Mutations in a minibinder against a bacterial CoA-binding domain-containing protein

The surface that the binder covers on its target, a bacterial CoA-binding domain-containing protein, is made of several loops and the helices beside them. It mixes nonpolar side chains with charged ones, many of them arginines. The binder is a 63-residue minibinder with an N-terminal loop followed by two helices. All structures and binding outcomes here are computed, and none is measured.

Target sequence: MMEQVLRSMRTIAVVGASDRPDRPSHGVATYLQRAGFRVFAVNPKLSGELFGNPVYAALEDIPEPIDVVDVFRRPEDVPPVVESAIAVRAKAVWLQLGITNANAEARARDAGLSVVANRCLKVEHARLP

Starting binder sequence: RIFLDFDPAPNVEDESTELIEEYLRELERLIAEAKASGDPDDLDAEHEYKAYYNYFKEALESR

Backbone model:
């Protein structure tokens, strides 16, 4: 399942994106952009452009289908992100390293989304054979 | 910058001990700064930095 997500993804929304280079979300998003993915930064506190696209305040504002919702939020803040991912019919939710929420993960799976948790998307993509 | 510079390919276990130790020192600094801040965005940052600290620490200890 994780390998299928990595091999099929094209568009990635980074929820909890940052414009600060010392944040993991910035480094992962930069890697994905350089690897050829379309990367959309989602953060209501930011504006302008990041990773080659406008910054969006909400996942629902992105004007194209999203394959992976890549989540950089604390575990307690994951549930509303999962609801947004379901609402926009994303294919997968990816909870970054150190981030798990059993109830939100189950909710996403029950809605038909693929779920990866507690993994770094940059690391796992780079490890693909 | 750690998160722009670290190369996970082939994997972190192959990074030099010296470089991983440098990453750990920088993450200790970033964690301390985030704890002292009180800004809600820095609570998210603190959580993320700790996750990567443990990730690099485990790679080092497996040697």
């Amino acid at each position: 399942m994780m390998e299928q997500v990595l091999r099929s993804m094209r568009t990635i929304a980074v929820v909890g994106a940052s414009d600060r280079p010392d944040r993991p979300s910035h480094g992962v998003a930069t890697y994905l952009q350089r690897a050829g993915f379309r990367v959309f930064a989602v953060n209501p506190k930011l504006s302008g452009e990041l990773f080659g696209n406008p910054v969006y305040a909400a996942l629902e504002d992105i004007p194209e289908p999203i394959d992976v919702v890549d989540v950089f939020r604390r575990p307690e803040d994951v549930p509303p992100v999962v609801e947004s991912a379901i609402a926009v019919r994303a294919k997968a939710v990816w909870l970054q390293l150190g981030i798990t929420n059993a109830n939100a993960e189950a909710r996403a799976r029950d809605a038909g989304l693929s779920v990866v948790a507690n993994r770094c998307l940059k690391v796992e993509h780079a490890r693909l054979p | 910058r750690i998160f722009l510079d670290f190369d996970p390919a082939p994997n972190v276990e192959d990074e030099s001990t010296e470089l991983i130790e440098e990453y750990l020192r920088e993450l200790e600094r970033l964690i301390a700064e985030a704890k002292a801040s009180g800004d809600p965005d820095d609570l998210d940052a603190e959580h993320e930095y700790k996750a990567y600290y443990n990730y690099f620490k485990e790679a080092l200890e497996s040697r």

Each design is made from the current lead, initially the starting binder, and is compared with it.

According to the model, V12P likely diminishes binding. Val12, in the binder's loop, only grazes target Arg127, and proline does the same. Farther away, binder Glu48 loses its salt bridge to target Arg23, binder Asp42 gains one, and binder His47 leaves target Arg74. A stiffer loop may alter how the binder sits, but the local contacts do not explain the loss.

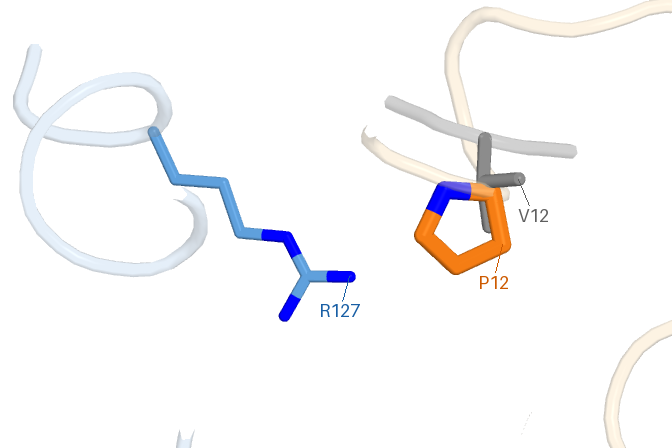
V12P beside target Arg127, with the old side chain in gray, the new one in orange and the target in blue. The close-ups each come from a single predicted structure, whose polar contacts are dashed; some don't hold up in repeat predictions, and the text doesn't count them.

The predicted binding call for R1Y+L4H is a loss. Both loop positions add contact: Tyr1 rests on target Pro21, which Arg1 hardly reaches, and His4 keeps the leucine's contact with target Thr30 while hydrogen bonding to target His26. Binder Glu48 again gives up target Arg23 to binder Asp42, a change that may outweigh these additions.

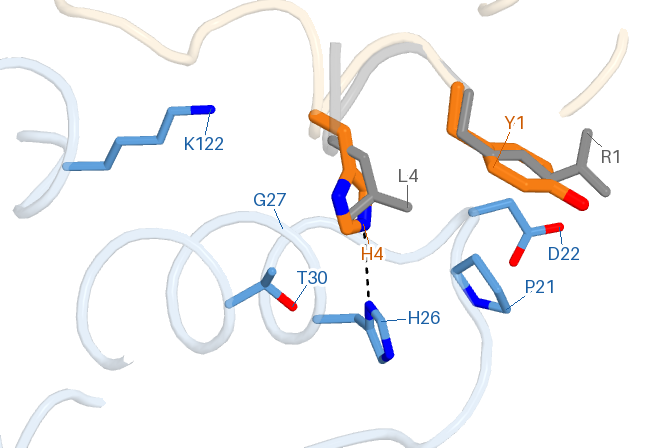
R1Y+L4H with target residues including Pro21, His26 and Thr30.

Between the current lead and the A9W+E48L variant, the better predicted binder is the lead. Loop position 9 makes no lasting contact as alanine or tryptophan. In the second helix, Leu48 retains contact with target Pro24 and Phe72 and adds Ile99, but cannot form the glutamate's salt bridge to target Arg23. The missing charge is a plausible cause, although the tryptophan may contribute.

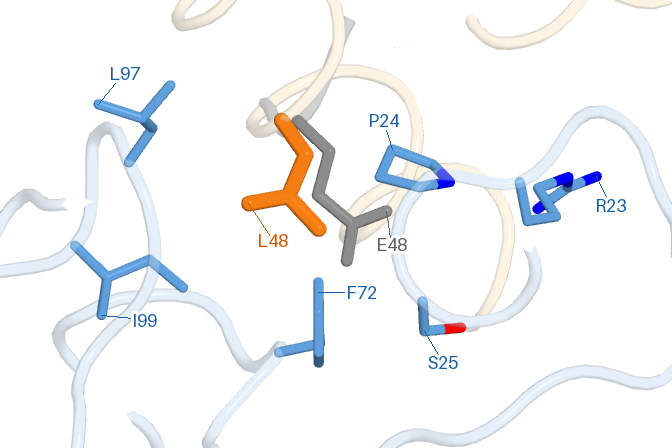
E48L among target residues including Arg23, Pro24, Phe72 and Ile99.

The model indicates that A51F likely weakens binding. Ala51, in the binder's second helix, lies against target Leu97. Phenylalanine reaches target Gly98 as well, but the binder shifts, and its Glu48 and Tyr49 lose their interactions with target Arg23. The ring appears to need more room than this site offers.

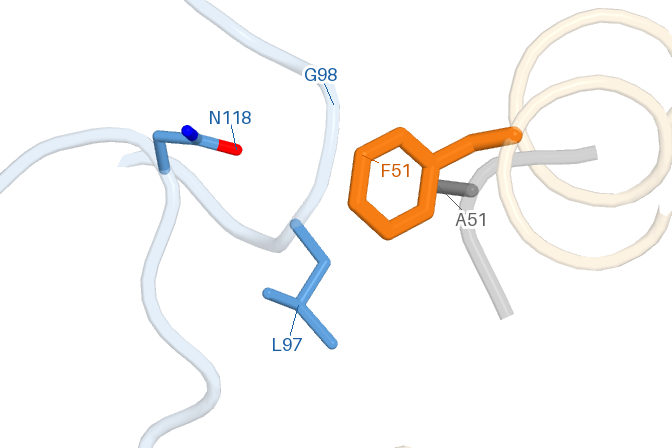
A51F with target Leu97, Gly98 and Asn118.

For A9V+L43K, the computed call is a gain in binding. Val9 brings the binder's loop into light contact with target Val123, where alanine has no steady partner. In the second helix, Lys43 lies against target Arg74 much as leucine does. These small differences do not explain the gain, and neither mutation can be credited alone. Both are carried forward in the new lead.

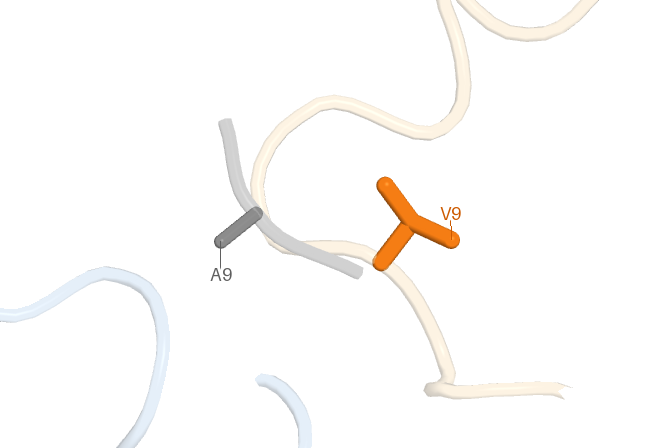
A9V, with the old binder laid onto the new pose and no target residue close enough to be drawn.

Of the current lead and its A45D variant, the lead is predicted to bind far better. Ala45, in the second helix, sits against target Arg23, and aspartate adds a salt bridge to it. However, binder Lys43 loses its packing with target Arg74, binder His47 its packing with target Gly98, and binder Tyr49 its hydrogen bond to target Asp22. Accommodating the new charge pair seems to cost more than it returns.

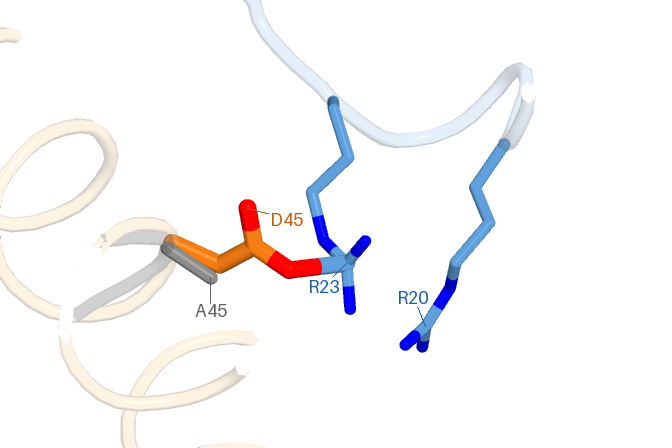
A45D beside target Arg20 and Arg23.

From what the model says, D7A likely has no effect on binding. Asp7, in the binder's loop, lies along target Lys122 and forms a salt bridge with it, whereas alanine only brushes the lysine. The pair appears dispensable in this lead, which remains unchanged.

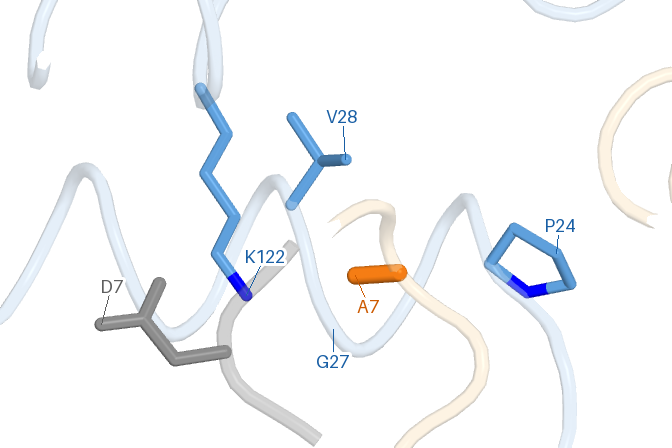
D7A near target Pro24, Gly27, Val28 and Lys122, with the old binder laid onto the new pose.

The modelled result for E13Q+K43D is a loss in binding. Neutral Gln13 gives up the loop's salt bridge to target Arg127. Asp43, although opposite in charge to target Arg74, makes less contact with it than the longer lysine does. Either change could account for the result.

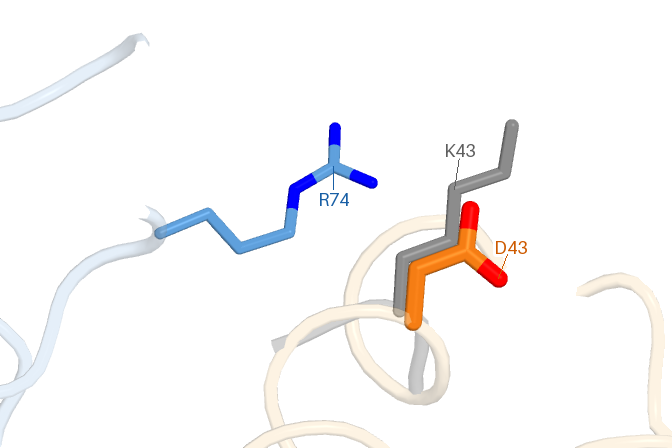
K43D beside target Arg74.

Between the current lead and the Y55F variant, the better predicted binder is the variant. Both rings, late in the second helix, contact target Leu97 and Val123, and removing the hydroxyl plausibly suits these nonpolar partners. Elsewhere, binder Pro8 and Glu13 gain packing with target Gly27 and Arg127, respectively, while binder Lys43 eases away from target Arg74. Y55F joins A9V+L43K in the lead.

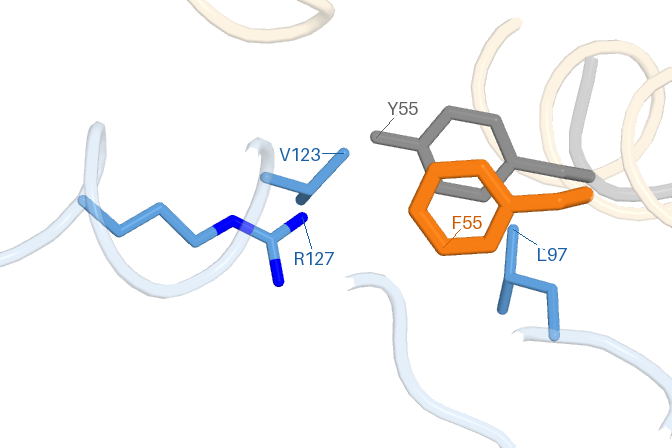
Y55F with target Leu97, Val123 and Arg127.

The model suggests that D41Y+Y52V greatly diminishes binding. Binder Tyr52 spans target Pro24, Leu97 and Cys120 and hydrogen bonds to target Gln96, while the smaller valine reaches only Pro24. At the start of the same helix, Tyr41 replaces a faint contact with target Arg23 by a hydrogen bond to target Ser18 and packing with target Arg20. The binder also shifts. Loss of the ring at position 52 is the likelier cause, though it is not tested alone.

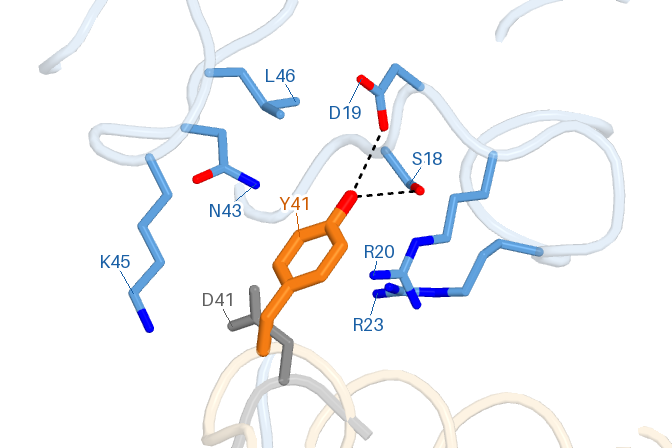
D41Y among target residues including Ser18, Arg20 and Arg23.

The predicted binding call for D44Q is a large loss. Asp44, in the second helix, forms a salt bridge with target Arg74 despite the nearby negative charge of target Asp77. Glutamine instead contacts target Arg73 and hydrogen bonds to the Arg74 backbone. Binder His47 also loses Arg74, and binder Glu48 loses its bonds to target Arg23 and the Ser25 backbone. The salt bridge appears to be worth more than relief of the repulsion.

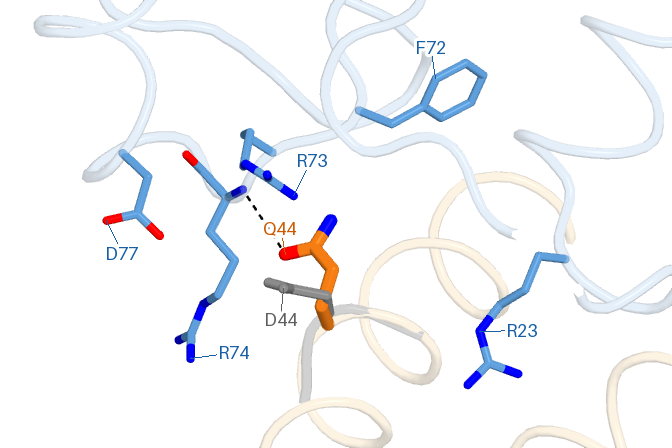
D44Q with target residues including Arg73, Arg74 and Asp77.

Of the current lead and the K43L+H47Q variant, the lead is expected to bind far better. Binder His47 fits against target Arg74, Pro75 and Gly98 and hydrogen bonds to the Gly98 backbone. Glutamine only skims these residues, and the binder moves. Restoring Leu43 removes just a marginal contact with target Arg74, so the missing histidine ring probably matters more, although the two effects are not separated.

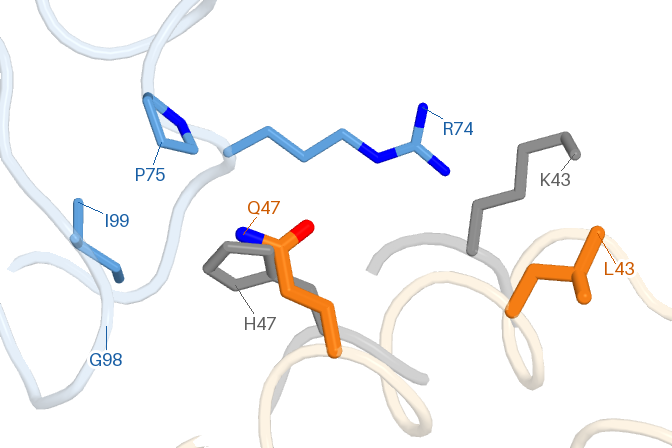
K43L+H47Q with target Arg74, Pro75, Gly98 and Ile99.

According to the model, D41E+A51G likely weakens binding by a wide margin. Either acid at binder position 41 scarcely meets target Arg23. Gly51 lacks the methyl group that rests on target Leu97, and in the loop, binder Phe6 and Pro8 lose contact with target Asp22. Glycine may both leave a gap and destabilize the helix, but a contribution from Glu41 cannot be excluded.

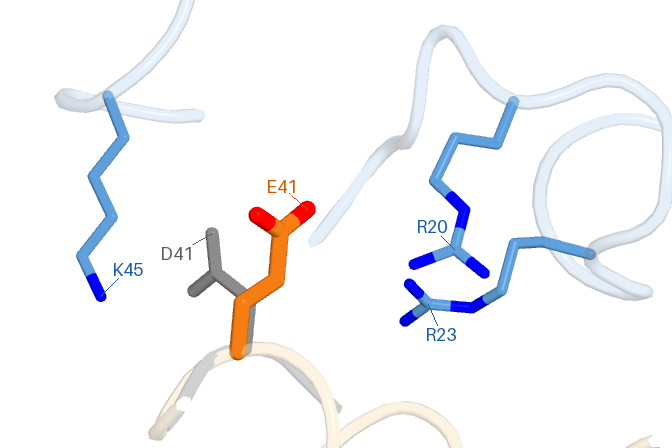
D41E near target Arg20, Arg23 and Lys45.

For F6V+L30T, the computed call is a loss in binding. Phe6 in the binder's loop and Leu30 in its first helix both lie against target Asp22. Val6 has no persistent contact, Thr30 retains only a trace, and binder Pro8 separates from target Asp22 and Arg23. The larger side chains may help hold this edge of the interface together.

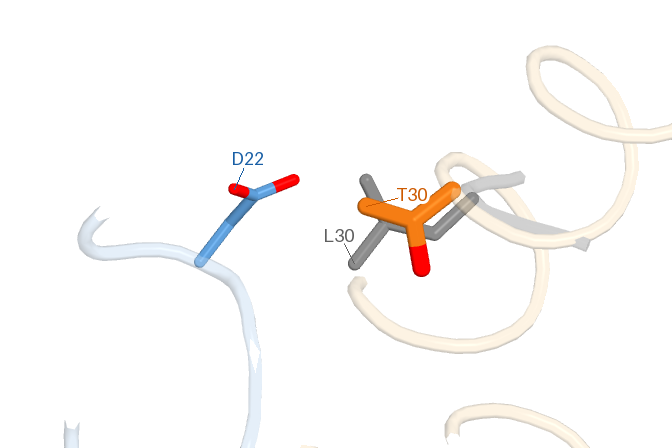
L30T beside target Asp22.

When D7A is made again, now on the lead containing Phe55, the better predicted binder is the lead. Alanine once more removes the salt bridge to target Lys122, leaving slight contact with it and with target Gly27. This time binder Pro8 also loses target Asp22 and Arg23. The contrast with the earlier neutral result suggests that the value of Asp7 depends on how the surrounding loop is seated.

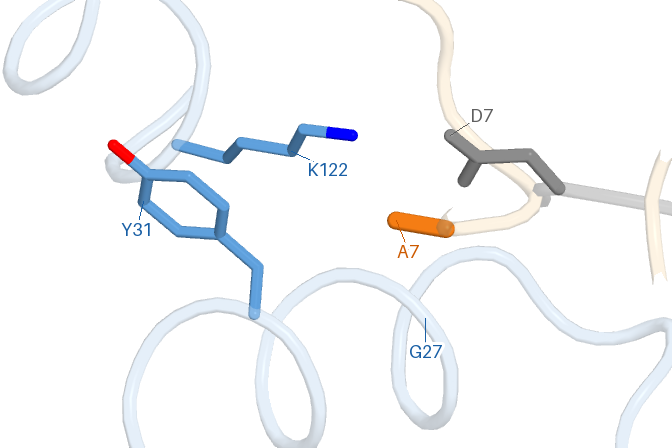
D7A near target Gly27, Tyr31 and Lys122, with the old binder laid onto the new pose.

The model indicates that F55D likely diminishes binding sharply. Binder Phe55 covers target Leu97 and Val123, whereas aspartate reaches only the leucine and places a charge against a nonpolar patch. The predicted order at this position, phenylalanine ahead of both tyrosine and aspartate, fits a preference for a hydrophobic side chain without a polar tip.

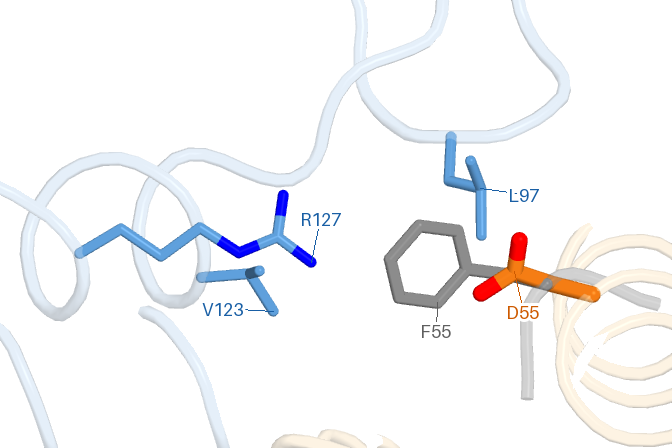
F55D with target Leu97, Val123 and Arg127.

The predicted binding call for A51Y is a large loss. Like phenylalanine, tyrosine extends the alanine's contact from target Leu97 to Gly98 and displaces the binder. The loop finds new contacts with target Leu97 and Val123, but binder Asp7 loses its salt bridge to target Lys122, and binder Phe6 and Pro8 leave target Asp22. This second aromatic substitution supports the inference that space here is tight.

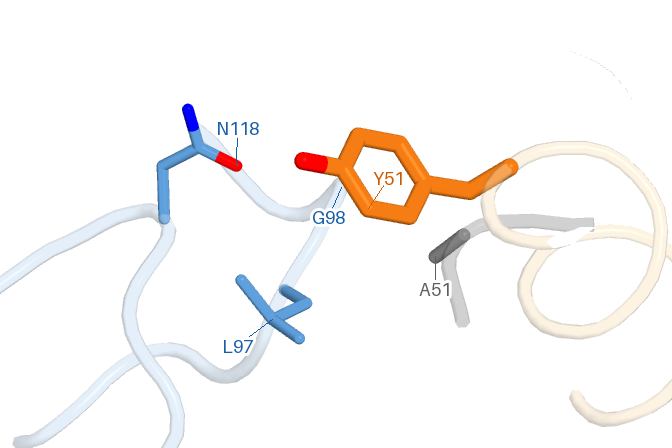
A51Y with target Leu97, Gly98 and Asn118.

Between the current lead and the E48R+Y49H variant, the lead is by far the better predicted binder. Binder Glu48 pairs with target Arg23, hydrogen bonds to target Ser25 and contacts target Pro24 and Phe72. Its neighbor Tyr49 hydrogen bonds to target Asp22 and lies over Arg23 and Pro24. The variant cannot be placed reliably on the target, so its contacts are unknown. Repulsion between the new arginine and target Arg23 is plausible, and loss of the tyrosine may add to it.

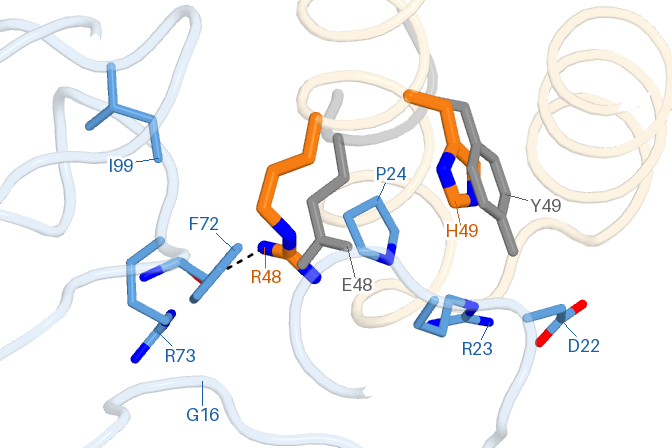
E48R+Y49H with target residues including Asp22, Arg23, Pro24 and Phe72.

From what the model says, F3Y likely leaves binding unchanged. Position 3, near the binder's N-terminus, has no stable target contact in the current lead, and tyrosine creates none. The added hydroxyl presumably has nothing to engage, and the mutation is not carried forward.

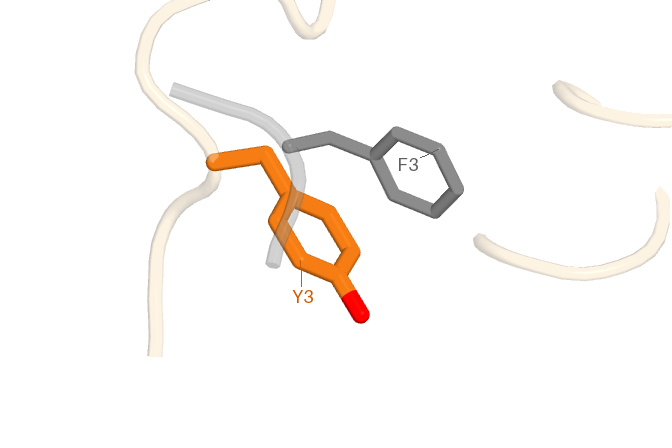
F3Y, with no target residue close enough to be drawn.

The best design overall is A9V+L43K+Y55F. It is predicted to bind far better than the starting binder, and its interface is modelled with confidence.

Final binder sequence: RIFLDFDPVPNVEDESTELIEEYLRELERLIAEAKASGDPDDKDAEHEYKAYYNFFKEALESR

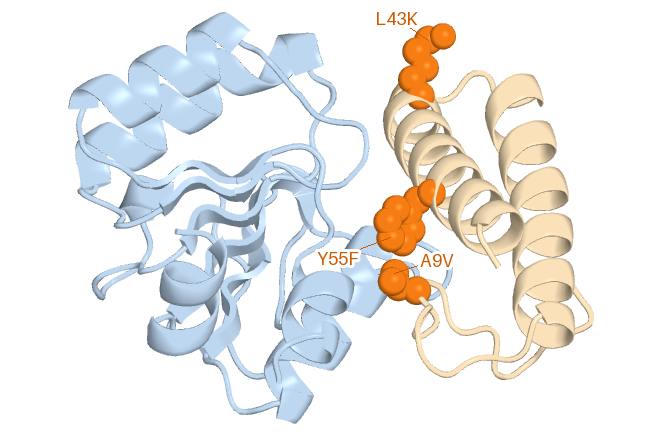
The whole final complex, with the target in pale blue, the binder in pale orange and the side chains that differ from the start as orange spheres.

The predictions favor a binder whose second helix carries the interface, with acidic residues facing the target's arginines and nonpolar ones around target Leu97. On the charged side, binder Asp44 pairs with target Arg74, binder Glu48 engages target Arg23 and Ser25, and binder His47 reaches the backbone of target Gly98. Aromatic rings are favored at binder position 49, over target Arg23 and Pro24, at position 52, across target Pro24, Leu97 and Cys120, and at position 55, where phenylalanine suits target Leu97 and Val123. Alanine is the best residue tried at binder positions 45 and 51. Single mutations support the preferences at 44, 45, 51 and 55, while those at 47, 48, 49 and 52 rest on contacts and paired mutations.

Around this core, the predictions favor binder Val9 and Lys43 together, large nonpolar side chains at binder positions 6 and 30, and acids at positions 7 and 13 facing target Lys122 and Arg127. They disfavor removing or reversing the charges at binder positions 44 and 48, placing aspartate at 45 or 55, putting an aromatic ring or probably glycine at 51, and introducing proline at 12. An added contact is not expected to improve binding when it displaces those that the second helix already makes.